A lone tryptophan stood out in the binding site on this HEPN domain-containing protein from the Patescibacteria group, a mostly helical surface where hydrophobic patches lay among lysines and arginines. The binder was a 73-residue minibinder. Nothing here was measured: all structures and effects on binding were computational predictions.

Target sequence: MAKLSTKRRYNQSDVSGWIKQAEDDWSWAKASFREKEYKGACFVAHQLAEKSLKALIFALTPKFAPTDLKKLHTHDLFSLTKQVEAGLGKCPAVVRRACEVLNDYYMSSRYPDVHEAVGEYTAELAEKALKLALAVFKFAKKELALAKISK

Starting binder: SMSPDELFDKIDKLVDDMLESIDEVGDYDNPDHEKIFFAFVDSDWDAMKRLIRAAMKKYGELEPLKEMLKLLD

This is the structural model for those sequences.
């Protein structure tokens, strides 16, 4: 049997710190949405999903080394879902599709050479981003809890 | 009587509760849940209600499904 990452428990404060940051991001995304700052809400929703997946990858990596840290230096949610799949053996379709959509929103906001900036960030798009990011966050929290208690 | 935020949170939780009720293996990868979740993401309430009614025929009148249907009517 392959070595399971649940045998190498990271410091509880390290995992708790990542979750705390993600919960702060969720609160910020909701506040941004209420203030009609839809571009900001989308950006923070992406950050929430990113931190959620990084926390999970960190917990699933049995001898976390400097080279593993370099793999976490990315904003590409697609790359992060592949790392989650490598660690868990699967990545649910809901999470994968959520990350694909969030990734598109982020890339459009950051590399807008061909984009008209203001009209692209509607309430509808931001609300979708919040729903998708929350699903990723809840998945990560559930899997972190399972990893802690060992399968 | 509920605020939009409260309604959002309640529906989001009920979608999770639905998955827990129908996923006997604990597999987060259930197609009926996925369809309902993405209808919720798209705010496609008519599609969501149709999918909930279809799930009720397949899995029974589970409490999360009934509650979601009431909230969407």
């Amino acid at each position: 049997m392959a070595k399971l990452s649940t045998k190498r428990r990271y410091n509880q404060s390290d995992v708790s710190g990542w979750i705390k940051q993600a919960e702060d991001d969720w609160s910020w995304a909701k506040a941004s949405f209420r203030e009609k700052e839809y571009k900001g809400a989308c950006f923070v929703a992406h950050q929430l999903a990113e931190k959620s997946l990084k926390a999970l990858i960190f917990a699933l990596t049995p001898k976390f080394a400097p080279t593993d840290l370099k793999k976490l230096h990315t904003h590409d949610l697609f790359s992060l879902t592949k790392q989650v799949e490598a660690g868990l053996g699967k990545c649910p379709a809901v999470v994968r599709r959520a990350c694909e959509v969030l990734n598109d929103y982020y890339m459009s906001s950051r590399y807008p050479d061909v984009h008209e900036a203001v009209g692209e960030y509607t309430a509808e798009l931001a609300e979708k981003a919040l729903k998708l990011a929350l699903a990723v966050f809840k998945f990560a929290k559930k899997e972190l809890a399972l990893a802690k208690i060992s399968k | 009587s509920m605020s939009p935020d409260e309604l959002f949170d309640k529906i989001d939780k009920l979608v999770d509760d639905m998955l827990e009720s129908i996923d006997e293996v604990g597999d987060y990868d259930n197609p009926d849940h996925e369809k309902i979740f993405f209808a919720f993401v798209d705010s496609d309430w008519d599609a969501m209600k149709r999918l909930i009614r279809a799930a009720m025929k397949k899995y029974g009148e589970l409490e999360p499904l009934k509650e979601m249907l009431k909230l969407l009517d």

The binder's first helix lay against that tryptophan, target W26, and set acidic side chains against target R34 and K138. Its second helix covered target V94, L132 and A135. Each variant was made by swapping binder residues in the template, the best design up to that point, and was compared with it.

## Variant 1: E34->I and F38->L

In the binder's second helix, E34 packed against target V94 and formed a salt bridge with R97, while F38 rested on target V94, R97 and L132. With E34->I and F38->L introduced, the predicted verdict was a large impairment of binding. The variant could not be placed reliably on the target. Losing the charge pair, shrinking the aromatic side chain, or both could have been responsible.

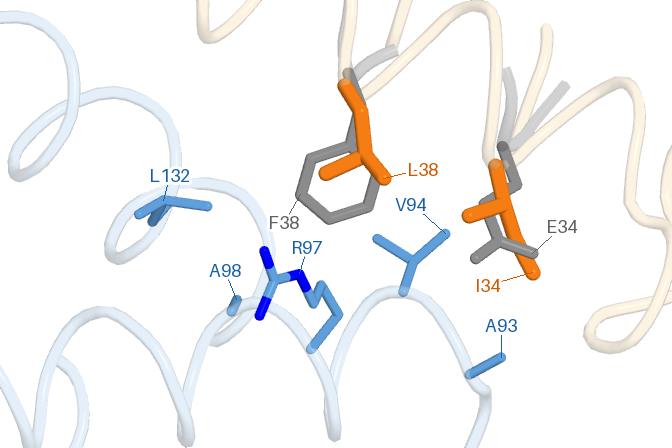
E34->I and F38->L near target V94, R97 and L132, with old side chains gray, new ones orange and target residues blue. In every panel, a dashed line is a polar contact in that particular model; a bond that most other predictions lack is treated as absent in the text.

## Variant 2: D42->N

D42, at the end of the second helix, formed a salt bridge with target K128. Evaluating D42->N suggested much poorer binding. No trustworthy pose emerged. Asparagine has nearly the shape of aspartate without its charge, so the charge was probably what mattered.

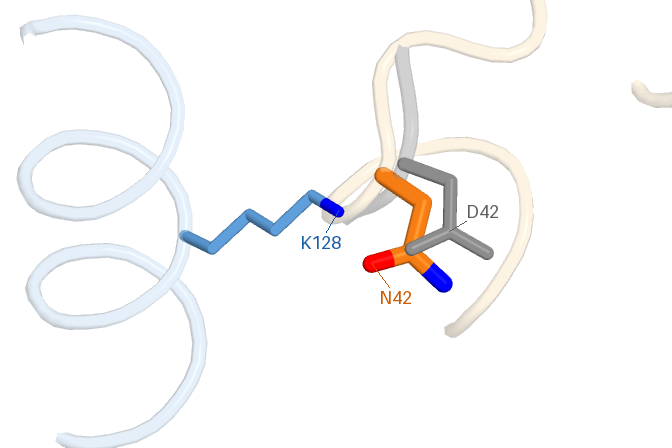
D42->N beside target K128, with the variant laid onto the earlier design's pose.

## Variant 3: F40->A

F40, also in the second helix, lay against target K131 and hydrogen-bonded to it through the backbone. Versus the template, the F40->A variant was predicted to be by far the weaker binder. Its placement was uncertain. Alanine can still make a backbone hydrogen bond, which pointed to the missing ring, perhaps needed to cover the lysine's carbon chain or support the binder's fold.

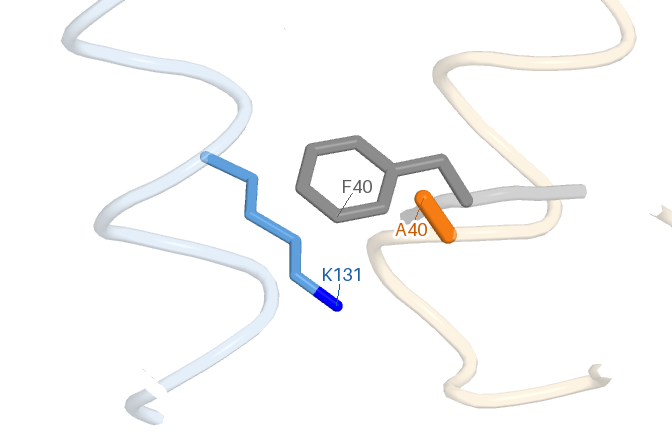
F40->A beside target K131, with the variant superimposed on the earlier design's pose.

## Variant 4: D12->F and E34->Y

These swaps replaced D12 in the first helix, salt-bridged to target K138, and E34, which touched target V94 and paired with R97. Carrying both, the binder was impaired in modelled binding. F12 lay across target K131, L134, A135 and K138, and Y34 against target A93, V94 and R97. Binder Y28 also reached target K90. The added packing apparently did not repay the lost charge pairing, though neither swap could be blamed alone.

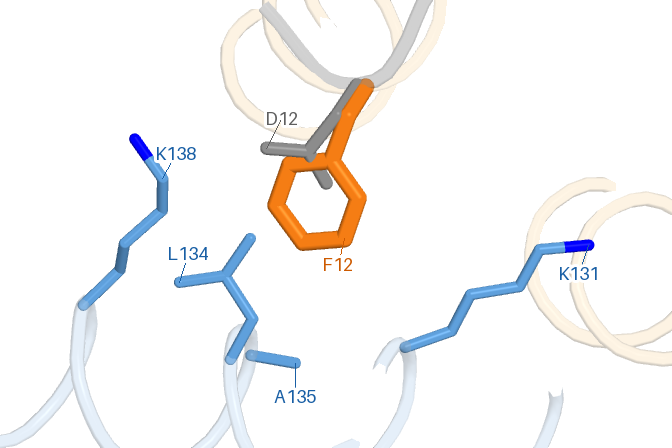
D12->F among target K131, L134, A135 and K138.

## Variant 5: D12->E and A54->K

D12->E lengthened the acid facing target K138, and A54->K altered a third-helix position with no lasting target contact. Together they were predicted to reduce affinity sharply. The complex had no dependable arrangement to inspect. The longer acid may have fitted poorly, or the lysine may have disturbed the binder's own packing.

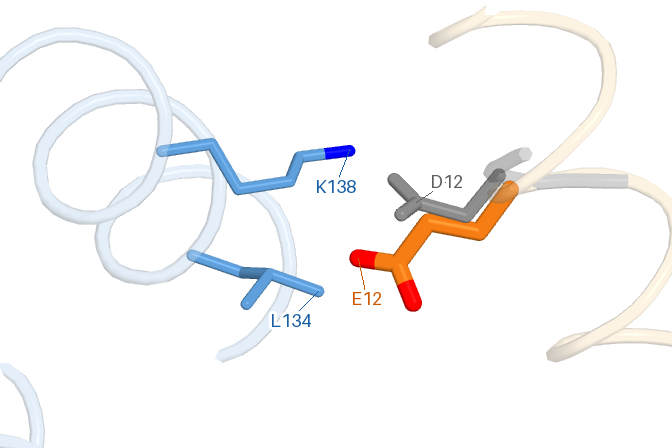
D12->E near target L134 and K138, with the variant overlaid on the earlier design's pose.

## Variant 6: E20->L and F38->Y

E20, in the first helix, had no stable partner on the target, whereas F38 touched target V94, R97 and L132. The computed effect of E20->L with F38->Y was roughly neutral for binding, and the template stayed. L20 made no steady contact either. Y38 kept target V94 and R97 but lost L132. Either both swaps mattered little here, or one offset the other.

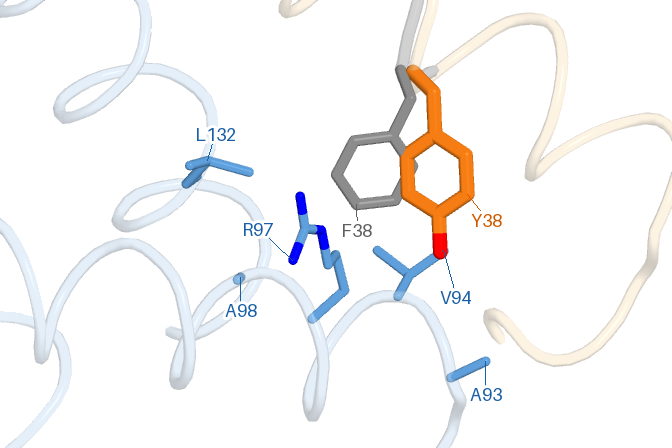
F38->Y near target V94, R97 and L132.

## Variant 7: K10->L and S21->A

Neither K10 nor S21, both in the first helix, was in regular contact with the target. With K10->L and S21->A introduced, the predicted verdict was a large improvement in binding, and this variant became the template. The new residues made no steady contact either, although binder E34 gained packing on target A93 and binder Y28 eased away from target P92. These shifts hardly explained the gain. Leucine and alanine both favor helices, so the pair may have steadied the binding helix.

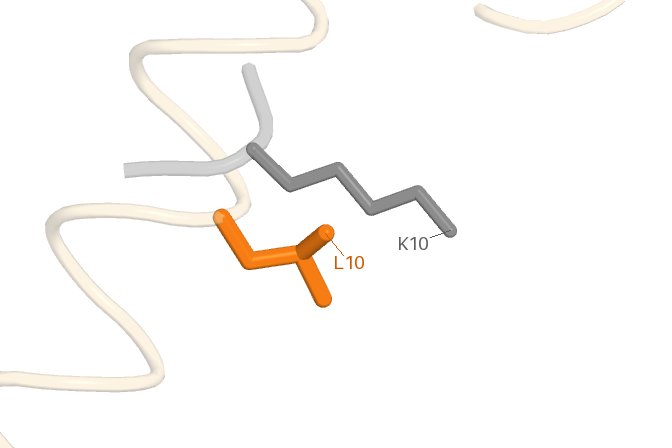
K10->L, with no target residue close enough to be drawn.

## Variant 8: V41->T

In the new template, V41 of the second helix nestled against target K128 and L132. Evaluating V41->T suggested much poorer binding. T41 touched target K131 and L132 instead, and binder E34 lost target A93. Threonine trades one of valine's methyl groups for a hydroxyl, probably a poor match for a leucine and the carbon chains of lysines.

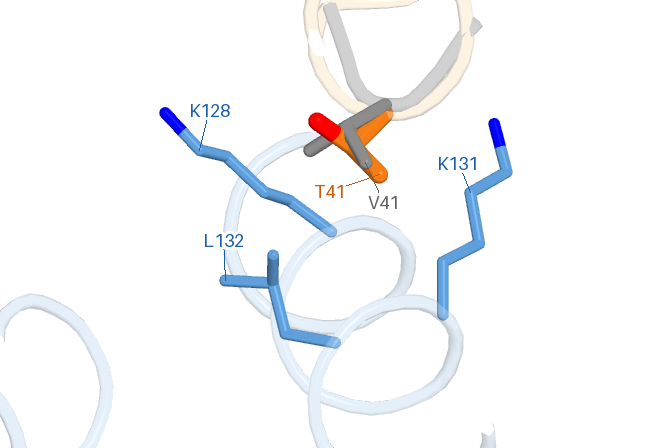
V41->T among target K128, K131 and L132.

## Variant 9: D12->E

This time D12, the partner of target K138, was changed alone. Versus the template, the D12->E variant was expected to be much the weaker binder. E12 kept the salt bridge and added packing on target L134, and binder Y28 settled against target K90 and P92. However, binder D9 lost its salt bridge to target K30, and binder D29 and E34 came away from target P92 and A93. Charge alone was not enough: the extra methylene probably shifted how the binder sat.

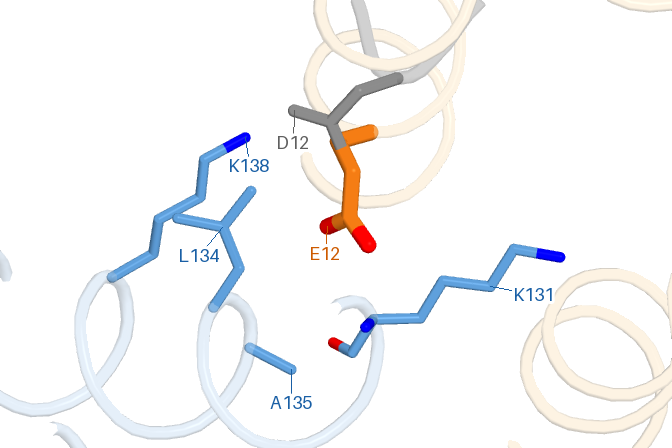
D12->E near target K131, L134, A135 and K138.

## Variant 10: F38->Y

F38, lying on target V94, R97 and L132, was now also swapped alone. Carrying F38->Y, the binder was heavily impaired in predicted binding. Y38 again missed target L132, and the salt bridges from binder D16 to target K138 and binder E34 to target R97 disappeared. The hydroxyl may have displaced the ring from its hydrophobic seat. Since variant 6 had tolerated tyrosine, the cost seemed to depend on context, either the accompanying E20->L or the earlier template.

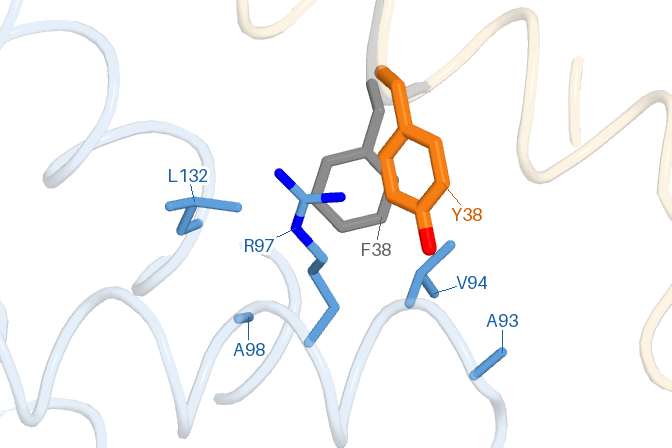
F38->Y beside target V94, R97, A98 and L132.

## Variant 11: D16->N and Y28->L

D16, in the first helix, packed against target K138 and formed a salt bridge with it, while Y28, in the following loop, only grazed target P92. D16->N with Y28->L was predicted to reduce affinity. N16 merely brushed the lysine, L28 found no steady partner, and binder D29 and E34 lost target P92 and A93. Both the missing charge and a looser loop were plausible causes.

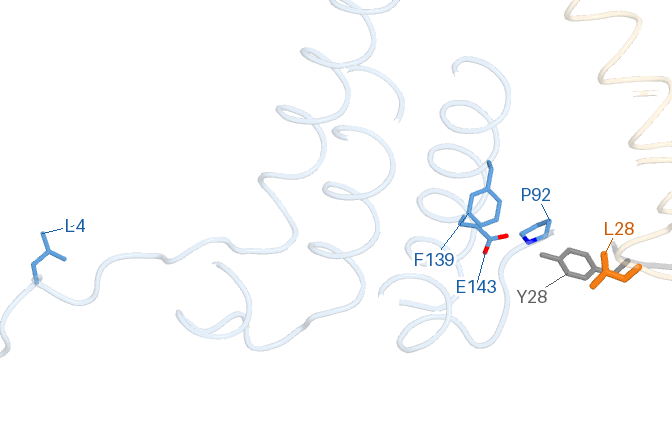
Y28->L near target L4, P92, F139 and E143.

## Variant 12: P4->E and D12->E

P4, near the start of the first helix, had no consistent target contact, and D12 paired with target K138. The computed effect of P4->E with D12->E was strongly unfavorable for binding. No convincing pose was found. D12->E had been costly by itself, so this revealed little about position 4 beyond its failure to compensate.

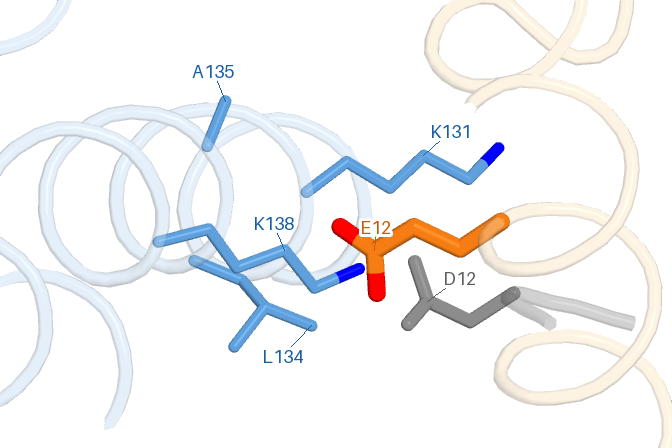
D12->E near target L134 and K138, with the variant placed onto the earlier design's pose.

## Variant 13: L10->K and D12->F

L10->K restored the original lysine at a position without steady target contact, and D12->F replaced the acid paired with target K138. With both introduced, the predicted verdict was a severe impairment of binding. K10 stayed off the target, and F12 again covered target K131, L134, A135 and K138. Binder Y28 regained target P92, while binder D29 and E34 lost target P92 and A93. The missing salt bridge and the partial reversal of variant 7 could each have contributed.

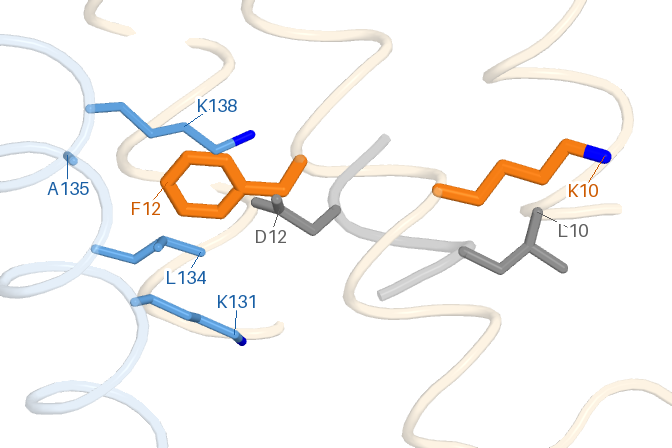
D12->F and L10->K, shown with target K131, L134, A135 and K138.

## Variant 14: D5->E and D12->L

In the first helix, D5 formed a salt bridge with target R34, as D12 did with target K138. Evaluating D5->E with D12->L suggested poorer binding. E5 kept its bridge, while L12 packed on target W26 and L134. Binder F8 moved from target W26 to E127, and binder D29 lost both target P92 and its hydrogen bond to the backbone of target A93. Hydrophobic contact again seemed a poor substitute for aspartate, though D5->E may have shared the cost.

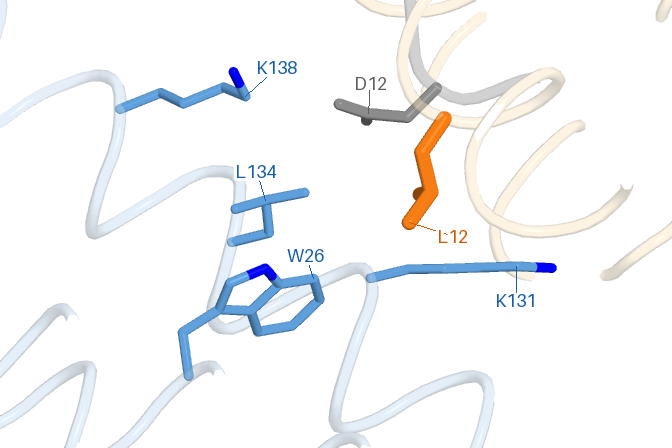
D12->L among target W26, K131, L134 and K138.

## Variant 15: Y59->N

Y59, in the third helix, made no sustained contact with the target. Versus the template, the Y59->N variant was predicted to be the stronger binder, and it became the template. N59 also stayed off the interface, but binder P4 and L7 now packed on target F33, with L7 also reaching target E127. Binder F8, D9 and D29 lost their respective contacts with target W26, K30 and P92. The effect was probably indirect, with the smaller, polar residue perhaps letting the helices settle differently.

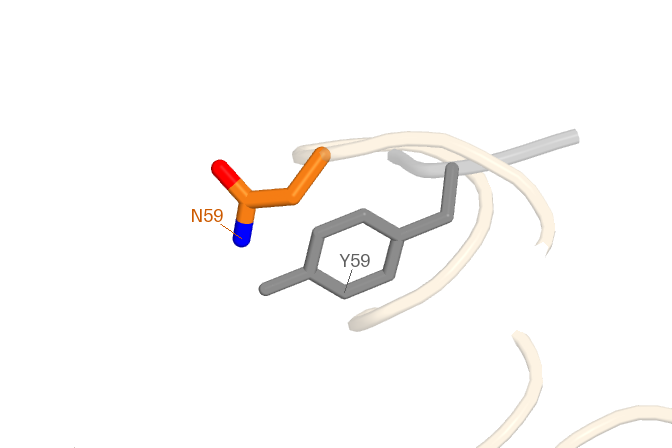
Y59->N, with no target residue near enough to be shown.

## Variant 16: S43->G

S43, in the loop after the second helix, hydrogen-bonded to target E127 and K131. Carrying S43->G, the binder was essentially unchanged in predicted binding, so the template stayed. G43 only skimmed target K131. Binder D12 gained packing on target K138, and binder E20 lost a salt bridge to target K142. The serine's hydrogen bonds probably added little, perhaps because water could replace them.

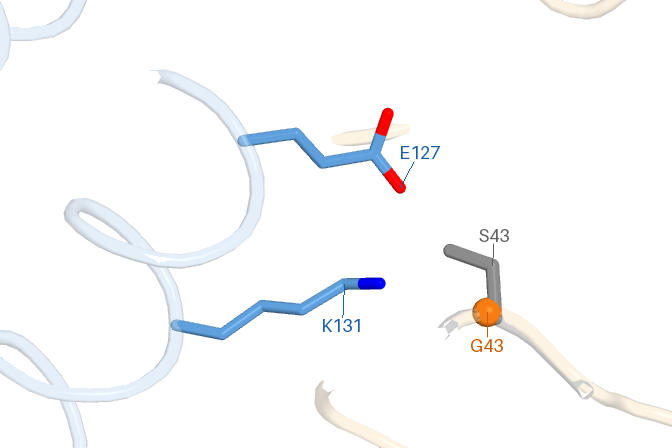
S43->G beside target E127 and K131.

## What the predictions favored

The best design was variant 15, which carried K10->L, S21->A and Y59->N. It was predicted to bind far better than the starting binder, with a confidently modelled interface.

Final binder: SMSPDELFDLIDKLVDDMLEAIDEVGDYDNPDHEKIFFAFVDSDWDAMKRLIRAAMKKNGELEPLKEMLKLLD

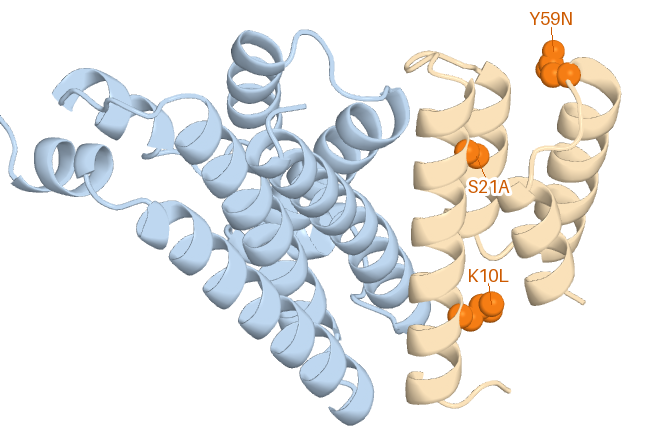
The final complex, with the target pale blue, the binder pale orange and side chains that differ from the start as orange spheres.

The predictions favored a hydrophobic center bordered by acids. Binder F37, F38 and V41 covered target L132 and its surroundings, and F40 lay on target K131. Along the first helix, binder L7 and F8 met target F33, while I11, V15 and L19 followed target L134, A135 and F139. Of these, only positions 38, 40 and 41 were varied, and phenylalanine, phenylalanine and valine remained the preferred residues.

At the border, the clearest preferences were aspartate at binder position 12, facing target K138, and at 42, facing target K128. Binder D16 and E34, paired with target K138 and R97, looked worth keeping, though they were only changed alongside other residues. Binder S43 appeared dispensable.

The predictions argued against neutralizing these acids, lengthening D12 or making it hydrophobic, trimming F40, and adding hydroxyls at 38 or 41. The gains came from positions without steady target contact, so this target seemed to favor a binder that kept its close-fitting contact residues and refined the helices supporting them.